# Design review: a nanobody against 2-amino-4-hydroxy-6-hydroxymethyldihydropteridine diphosphokinase

The target is 2-amino-4-hydroxy-6-hydroxymethyldihydropteridine diphosphokinase from Prevotellaceae.

Target sequence: MEKTNEHIITACVGTNVDHQSNITKAREILDSTFADCRFSRVMQTLPIGMENTNVRFANMLVVFKSTFDTEEVVSTLKHIEALCGDTRIARRRGEIVMDIDMLKYDEERFHLSDWQRHYVKALMEEMQLLQLTNV

Starting nanobody, numbered sequentially along the chain: QVQLVESGGGLVRTGGSLRLSCAASGSLGGIWRAKWYRQAPGLQREWIATIYVLGQVSYASSVEGRFTGSRENEETVYLYLNNLEPEDTAVYYCEVFSVILFRSYWGQGTQVTVSS

Computed backbone of the complex, before any changes:
């Protein structure tokens, strides 16, 4: 039996500055990095814990395939954040240019608190509902 | 200066093999993702293969099993053409995505001619 160690990964993407531009950039880089990318719709959200601000986030999910292990995928996602222009200096100004976090690697979950966020629940359900309609 | 050069084309008989290469200048900051296309006279340009930054390769069904894409290093990718047939005759193009420049670049193409 020949095995291909192809894994299915889910990540969340977020930015609170230049939404359309940064989401477009993230889509292009992710789609050029990983095979079989599927992107959710984008939701605008207000950040929990960023009080006294009208700053909105644009959030989406991406599902993709990779033969790399969890450490390699996480390292690659961190590299993509930097390529999109995310910096410590921008974050000190309250600007999250690009935040990409792995939520799931096959059946293993990561960033468990993020799973409780409304947009994550809604978009996960939408992507899973598309799969369920094939029954 | 951005330069992308395909090479390795030529005349080969049916059943023969060729290795195409696509080399980028250092000013591109490397090849993040490369795509191979081909175009025969009078036909639309056809996607053949995609070579991703992490080494995975996707193929069009028309060439799967006969062509193999690979990455030599950050600046060079290959397309191995095996079991060539006359219908594989075309100009072969490399298109690369540069993350540093955030845009794609095309080479000028390399001619492959397969004789019976």
């Amino acid at each position: 039996m020949e095995k291909t160690n192809e894994h299915i990964i889910t990540a969340c993407v977020g930015t609170n500055v230049d939404h359309q531009s940064n989401i477009t950039k993230a889509r292009e880089i992710l789609d050029s990095t990983f095979a079989d990318c599927r992107f959710s719709r984008v939701m605008q959200t207000l950040p929990i814990g960023m009080e006294n601000t009208n700053v909105r986030f644009a959030n989406m999910l991406v599902v993709f395939k990779s033969t790399f292990d969890t450490e390699e995928v996480v390292s690659t996602l961190k590299h993509i954040e930097a390529l999109c222009g995310d910096t410590r200096i921008a974050r000190r100004r309250g600007e999250i240019v690009m935040d990409i976090d792995m939520l799931k690697y096959d059946e293993e979950r990561f960033h468990l608190s993020d799973w409780q966020r409304h947009y994550v629940k809604a978009l996960m359900e939408e992507m899973q509902l598309l799969q369920l309609t094939n029954v | 200066q951005v330069q992308l050069v395909e090479s390795g084309g030529g005349l080969v008989r049916t059943g023969g093999s060729l290795r195409l290469s696509c080399a980028a200048s250092g000013s591109l900051g490397g090849i993040w993702r490369a795509k191979w296309y081909r175009q025969a006279p009078g036909l639309q340009r056809e996607w053949i293969a995609t070579i991703y930054v992490l080494g995975q390769v996707s193929y069009a069904s028309s060439v799967e099993g006969r062509f193999t894409g690979s990455r030599e290093n950050e600046e060079t990718v290959y397309l191995y053409l095996n079991n060539l047939e006359p219908e594989d005759t075309a100009v072969y193009y490399c298109e690369v995505f540069s993350v540093i420049l955030f845009r794609s670049y095309w080479g000028q193409g390399t001619q492959v001619t397969v004789s019976s």

All structures and effects on binding described here are computed predictions, not measurements.

## Round 1: F102R

Introducing F102R into the binder lowers its predicted affinity for the target. In the reference, the best design so far, CDR3 residue Phe102 lies against Lys25, Glu28 and Ile29 on a target helix. Arginine might pair with Glu28, but it gives up the aromatic ring and brings a positive charge near Lys25. The variant has no reliable pose, so this explanation is an inference.

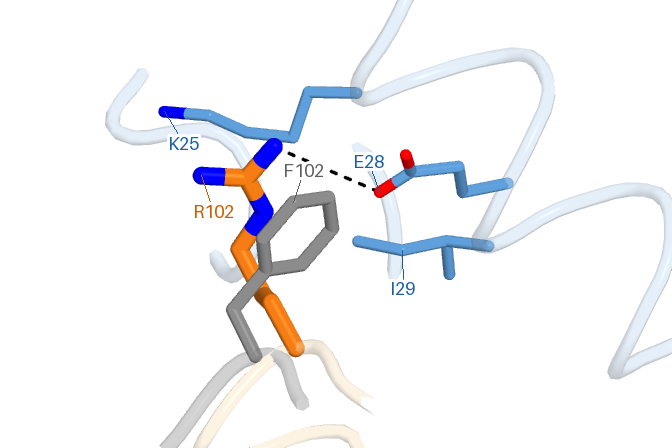
F102R beside target Lys25, Glu28 and Ile29, with the old side chain gray, the new one orange and target residues blue. In every panel, a dashed line is a polar contact in that particular model; some don't hold up in repeat predictions, and the text doesn't count them.

## Round 2: W32H

Modeling W32H suggests much poorer binding. Trp32, in the binder's CDR1, spans two target helices, touching Ser32 and Thr33 on one and His79 and Leu83 on the other, and it hydrogen-bonds to Thr33. The histidine variant cannot be placed with confidence. Its smaller, more polar ring is probably a poor match for this partly hydrophobic surface.

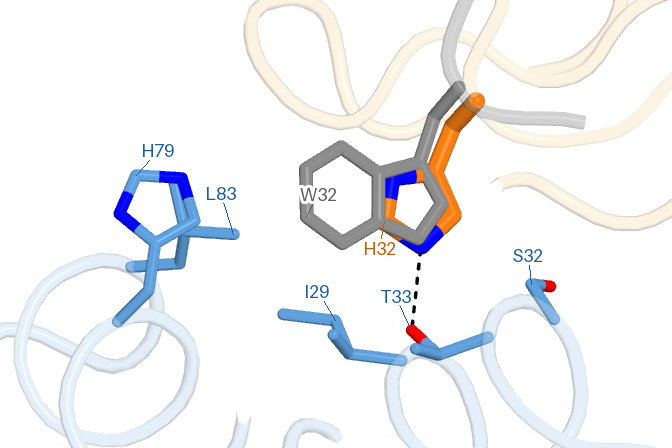
W32H with target Ile29, Ser32, Thr33, His79 and Leu83.

## Round 3: L54V

For the L54V variant, the interface is predicted to be weaker. Leu54 in CDR2 rests against two target loop residues, Phe34 and Phe68. Valine is also hydrophobic but is a carbon shorter, and may not reach these rings as well. No dependable pose emerges to confirm this.

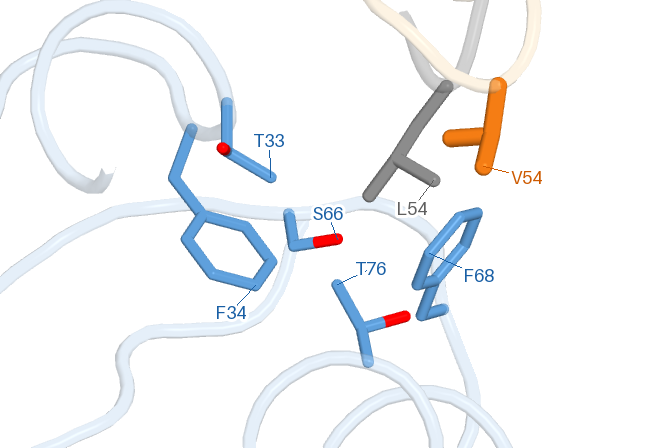
L54V near target Thr33, Phe34 and Phe68.

## Round 4: F97I

Modeling suggests that, with F97I, the binder loses much of its affinity. Phe97 in CDR3 touches only target Ser32, yet the variant's placement becomes uncertain. So modest a contact does not explain the size of the loss. The flat ring may also support the binder's own loops in a way that isoleucine cannot.

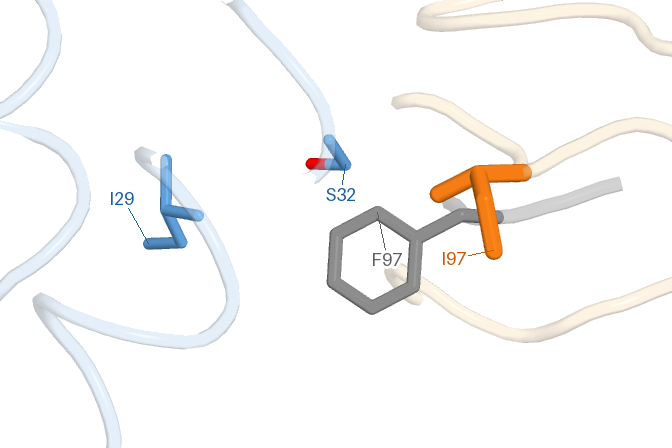
F97I beside target Ile29 and Ser32.

## Round 5: V53E

Adding V53E to the binder should make binding much weaker. Val53 in CDR2 sits against Thr33 at the end of a target helix, and the glutamate variant finds no convincing pose. A likely cause is the cost of taking a carboxylate out of water at a close contact with no compensating charge.

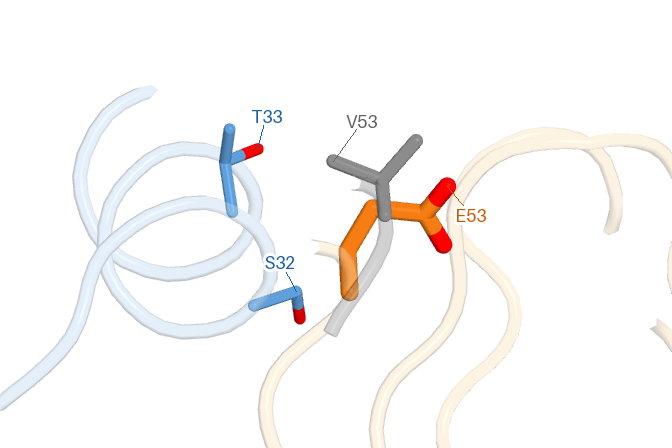
V53E beside target Ser32 and Thr33.

## Round 6: Y52L, L54Y and F97D

Introducing Y52L, L54Y and F97D together sharply lowers predicted affinity. In the reference, binder Tyr52 covers target Phe34 and Ala35, Leu54 meets Phe34 and Phe68, and Phe97 meets Ser32. The variant removes a ring at 52, adds bulk at 54 and puts a charge at 97. Its pose is unresolved, and the loss cannot be assigned to any one substitution.

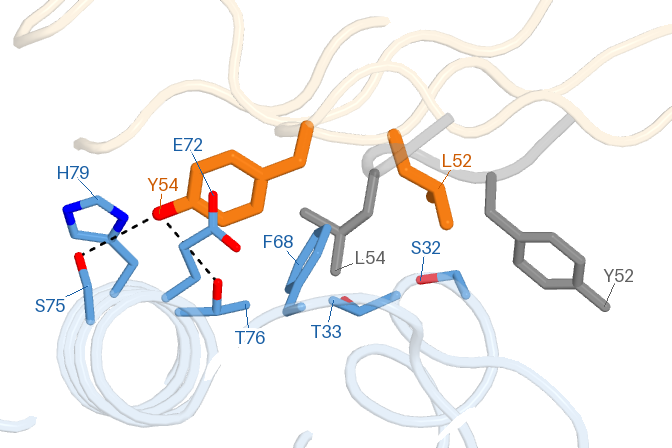
L54Y and Y52L with target Ser32, Thr33, Phe68, Thr76 and His79.

## Round 7: W32V, Y52E and F102Y

Modeling W32V, Y52E and F102Y together suggests far poorer binding. Valine has much less surface than binder Trp32 to offer the target's helices. Glutamate replaces the ring lying on target Phe34 and Ala35 with a charge, and tyrosine adds a hydroxyl to the ring near target Ile29. Any of these could contribute, and no trustworthy pose is available to separate them.

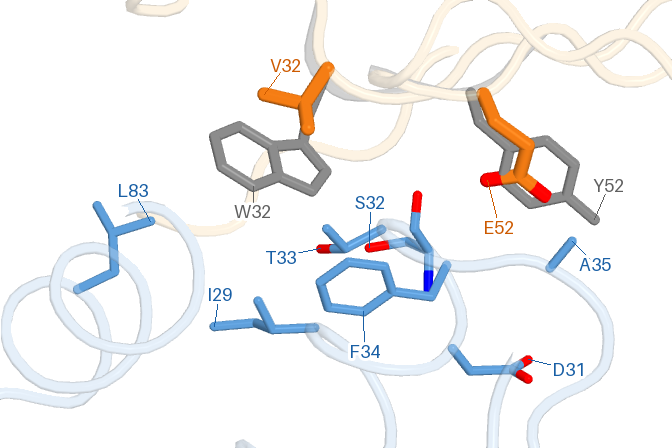
W32V and Y52E, laid onto the reference pose, with target Ile29, Ser32, Thr33, Phe34, Ala35 and Leu83.

## Round 8: R33K

The R33K variant is predicted to bind worse. Arg33 in CDR1 lies against target Ser32, while the lysine variant has no well-defined placement. Both residues are positive, so charge alone seems insufficient. Arginine's flat guanidinium group, which offers more hydrogen-bond donors, may fit this helix surface better.

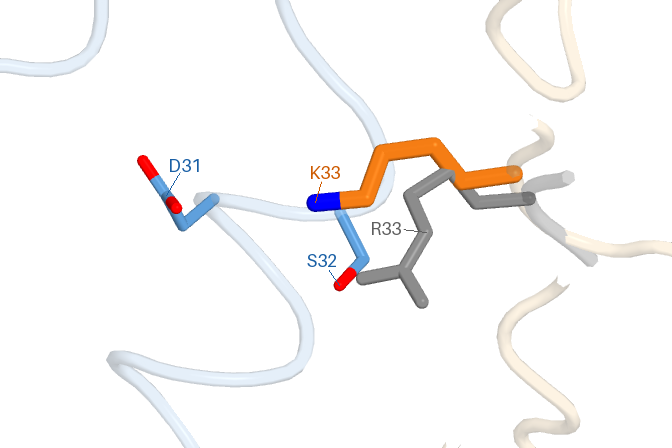
R33K beside target Asp31 and Ser32.

## Round 9: Y52R

Modeling suggests that the binder loses affinity upon Y52R, and its position on the target becomes uncertain. Binder Tyr52 presents a rigid ring to the nonpolar target residues Phe34 and Ala35. A flexible, charged arginine probably covers this loop less well, which points to a preference for an aromatic side chain.

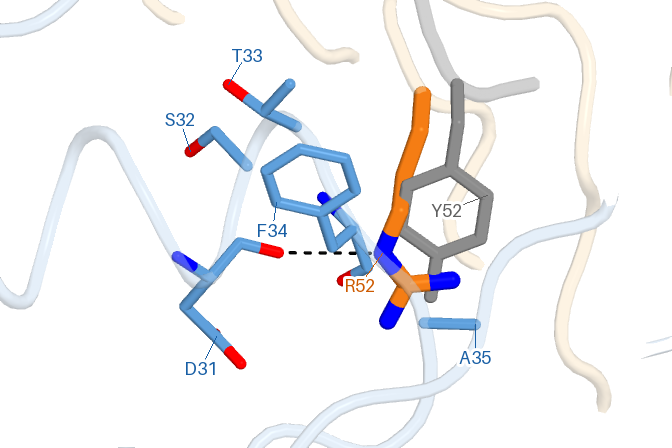
Y52R with target Asp31, Ser32, Thr33, Phe34 and Ala35.

## Round 10: Y52Q, Q56E and F97I

Adding Y52Q, Q56E and F97I should make binding far weaker. The binder gives up the rings that meet target Phe34, Ala35 and Ser32. Its Gln56, which hydrogen-bonds to target Glu6, becomes an acid that could repel that partner. No reliable pose results. F97I is already strongly unfavorable alone, so this round says little about the other two substitutions.

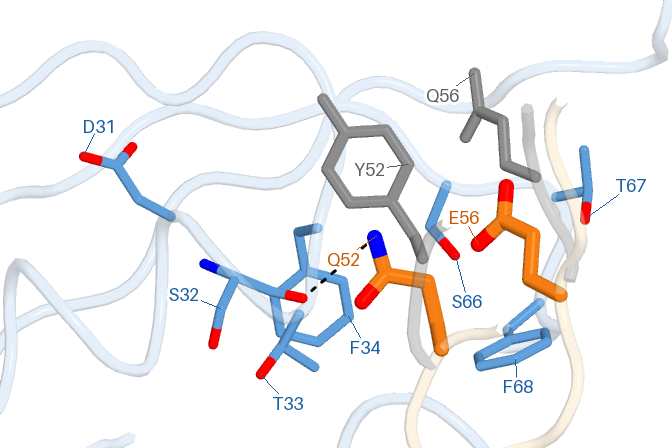
Y52Q and Q56E with target Ser32, Thr33, Phe34, Thr67 and Phe68.

## Round 11: S58K

Introducing S58K raises the binder's predicted affinity. Ser58 in CDR2 makes no consistent contact with the target, whereas Lys58 reaches across Ala35 and forms a salt bridge with Asp36. The long, positive side chain appears well suited to this acidic loop. Elsewhere, binder Val99 gains contact with target Ile29. S58K is carried forward into a new reference.

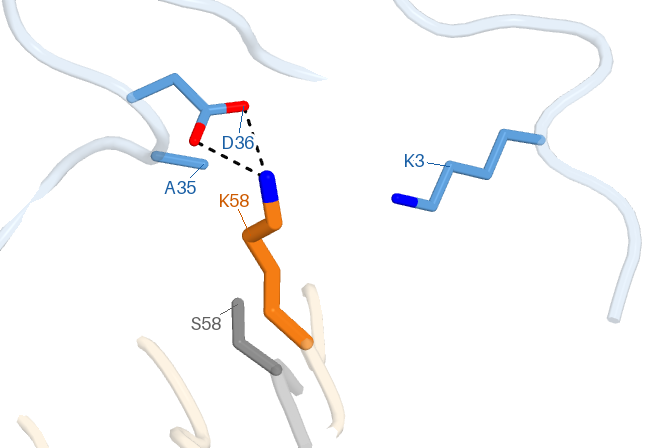
S58K with target Lys3, Ala35 and Asp36.

## Round 12: R33S, Y52P and V99I

Modeling R33S, Y52P and V99I together suggests much poorer binding. In the updated reference, binder Arg33 hydrogen-bonds to target Ser32, Tyr52 covers Thr33, Phe34 and Ala35, and Val99 meets Ile29 and Leu83. Serine shortens the reach at 33, proline removes a flat aromatic face and may distort CDR2, and isoleucine adds bulk at 99. The variant cannot be placed reliably, and the individual effects remain unknown.

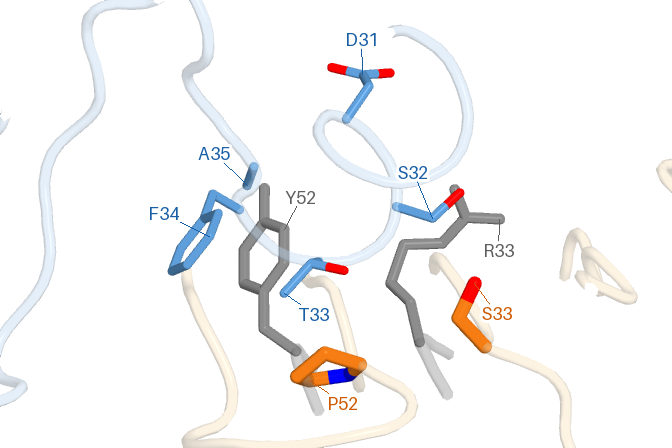
Y52P and R33S with target Asp31, Ser32, Thr33, Phe34 and Ala35.

## Round 13: Y52F, V53A and L54K

For the variant with Y52F, V53A and L54K, the predicted interface is far weaker, with no settled pose. Y52F keeps the ring that faces target Thr33, Phe34 and Ala35. V53A trims a side chain that only grazes Thr33, and L54K puts a charge where leucine meets target Phe68. The lysine is a plausible culprit, but it is not tested alone.

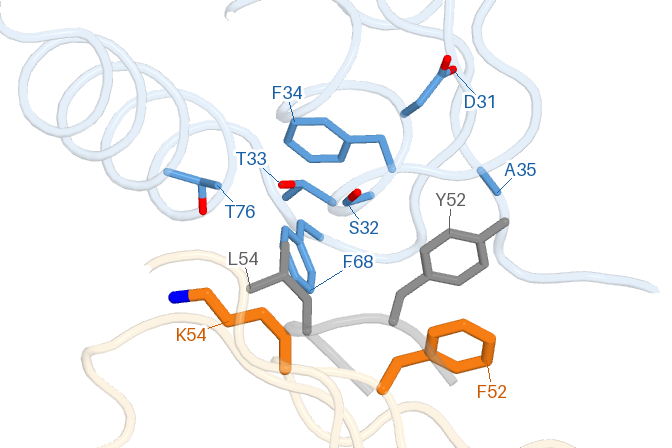
Y52F and L54K with target Thr33, Phe34, Ala35, Phe68 and Thr76.

## Round 14: W32F, Y52F and L54I

Modeling suggests that the binder gains substantial affinity with W32F, Y52F and L54I. Binder Phe32 keeps tryptophan's contacts with target Ser32 and Leu83 and adds Ile29, while giving up His79 and Thr33, including the hydrogen bond. Phe52 covers the same target residues as tyrosine, so the hydroxyl appears dispensable. Ile54 touches target Phe34 as well as Phe68.

Binder Val53 also gains a backbone-to-backbone hydrogen bond with target Ser32, which loses its hydrogen bond to Arg33 and its contact with Phe97. The hydrophobic replacements may let the loops seat better, though none can be credited individually. All three enter the reference.

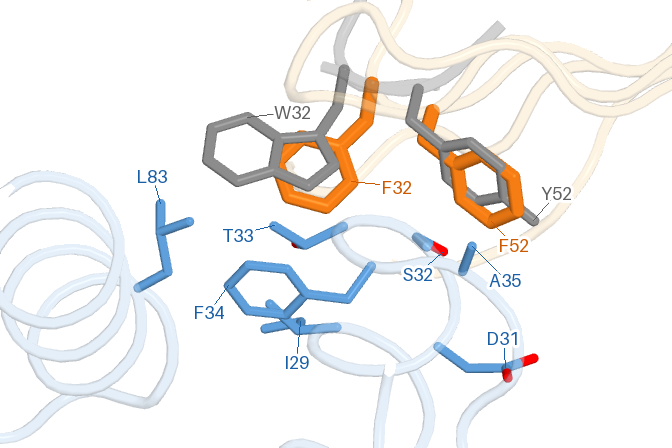
W32F and Y52F with target Ile29, Ser32, Thr33, Phe34, Ala35 and Leu83.

## Round 15: G29F

Adding G29F should make binding tighter. Neither glycine nor phenylalanine at this CDR1 position makes a lasting target contact, so the effect appears indirect. Binder Ile31 now meets target Leu83, and Val53 and Phe97 pack against target Ser32, while binder Phe32 loses its contacts with Ile29, Ser32 and Leu83. Replacing a flexible glycine may favor a different CDR1 conformation. G29F joins the reference.

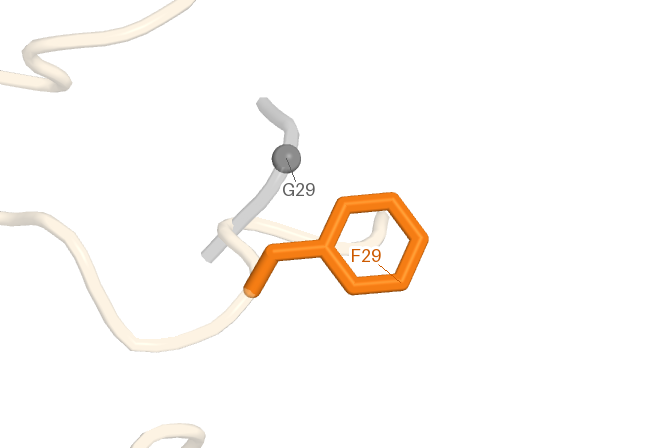
G29F, with the old binder laid onto the new pose and no target residue close enough to draw.

## Round 16: F97T

Introducing F97T greatly lowers predicted affinity. Binder Phe97 lies against target Glu28 and Ser32, whereas threonine only brushes Ser32. A new salt bridge between binder Arg33 and target Asp31 does not make up the difference. As with F97I, a smaller, branched side chain seems unable to replace the ring, and the reference stands.

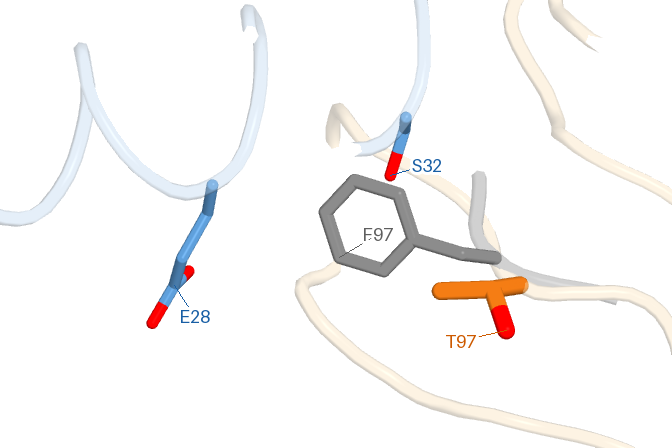
F97T beside target Glu28 and Ser32.

## The resulting design

The best design overall comes from round 15 and carries G29F, W32F, Y52F, L54I and S58K. It is predicted to bind far better than the starting nanobody, with a confidently modeled interface.

Final sequence: QVQLVESGGGLVRTGGSLRLSCAASGSLFGIFRAKWYRQAPGLQREWIATIFVIGQVKYASSVEGRFTGSRENEETVYLYLNNLEPEDTAVYYCEVFSVILFRSYWGQGTQVTVSS

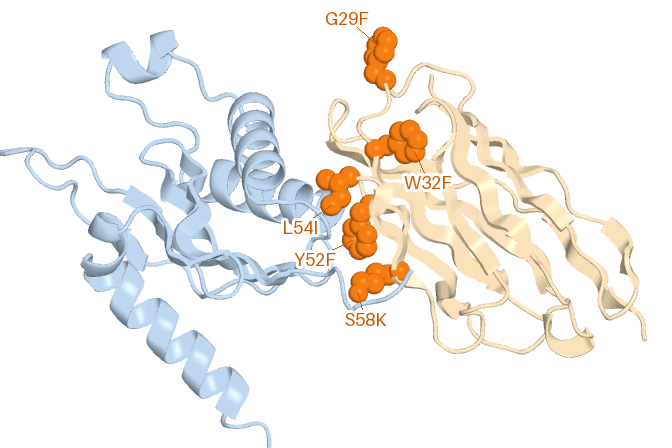
The final complex, with the target pale blue, the binder pale orange and side chains that differ from the start shown as orange spheres.

## What this target wants

The predictions favor a largely hydrophobic binder face over the target helix around Ser32 and the loop that follows it. In CDR3, keep Phe97 against target Glu28 and Ser32, Phe102 against Lys25 and Glu28, and a nonpolar residue such as Val99 against Ile29 and Leu83.

In CDR2, they favor an aromatic ring at 52 over target Thr33, Phe34 and Ala35, and a leucine-sized hydrophobe at 54 against Phe34 and Phe68. Val53 fits beside target Ser32 and Thr33, with its backbone bonded to Ser32. At the acidic edge, binder Lys58 pairs with target Glu6 and Asp36, and Gln56 hydrogen-bonds to Glu6.

In CDR1, Arg33 is preferred to lysine beside target Ser32, and Ile31 meets target Leu83. Binder Phe29 and Phe32 make no steady target contact in the final model and may instead shape the loop. Phe32 is supported only as part of a combined change.

The predictions argue against charges at binder positions 52, 53 and 102, histidine at 32, a shorter side chain at 54, and any of the tested replacements for the ring at 97.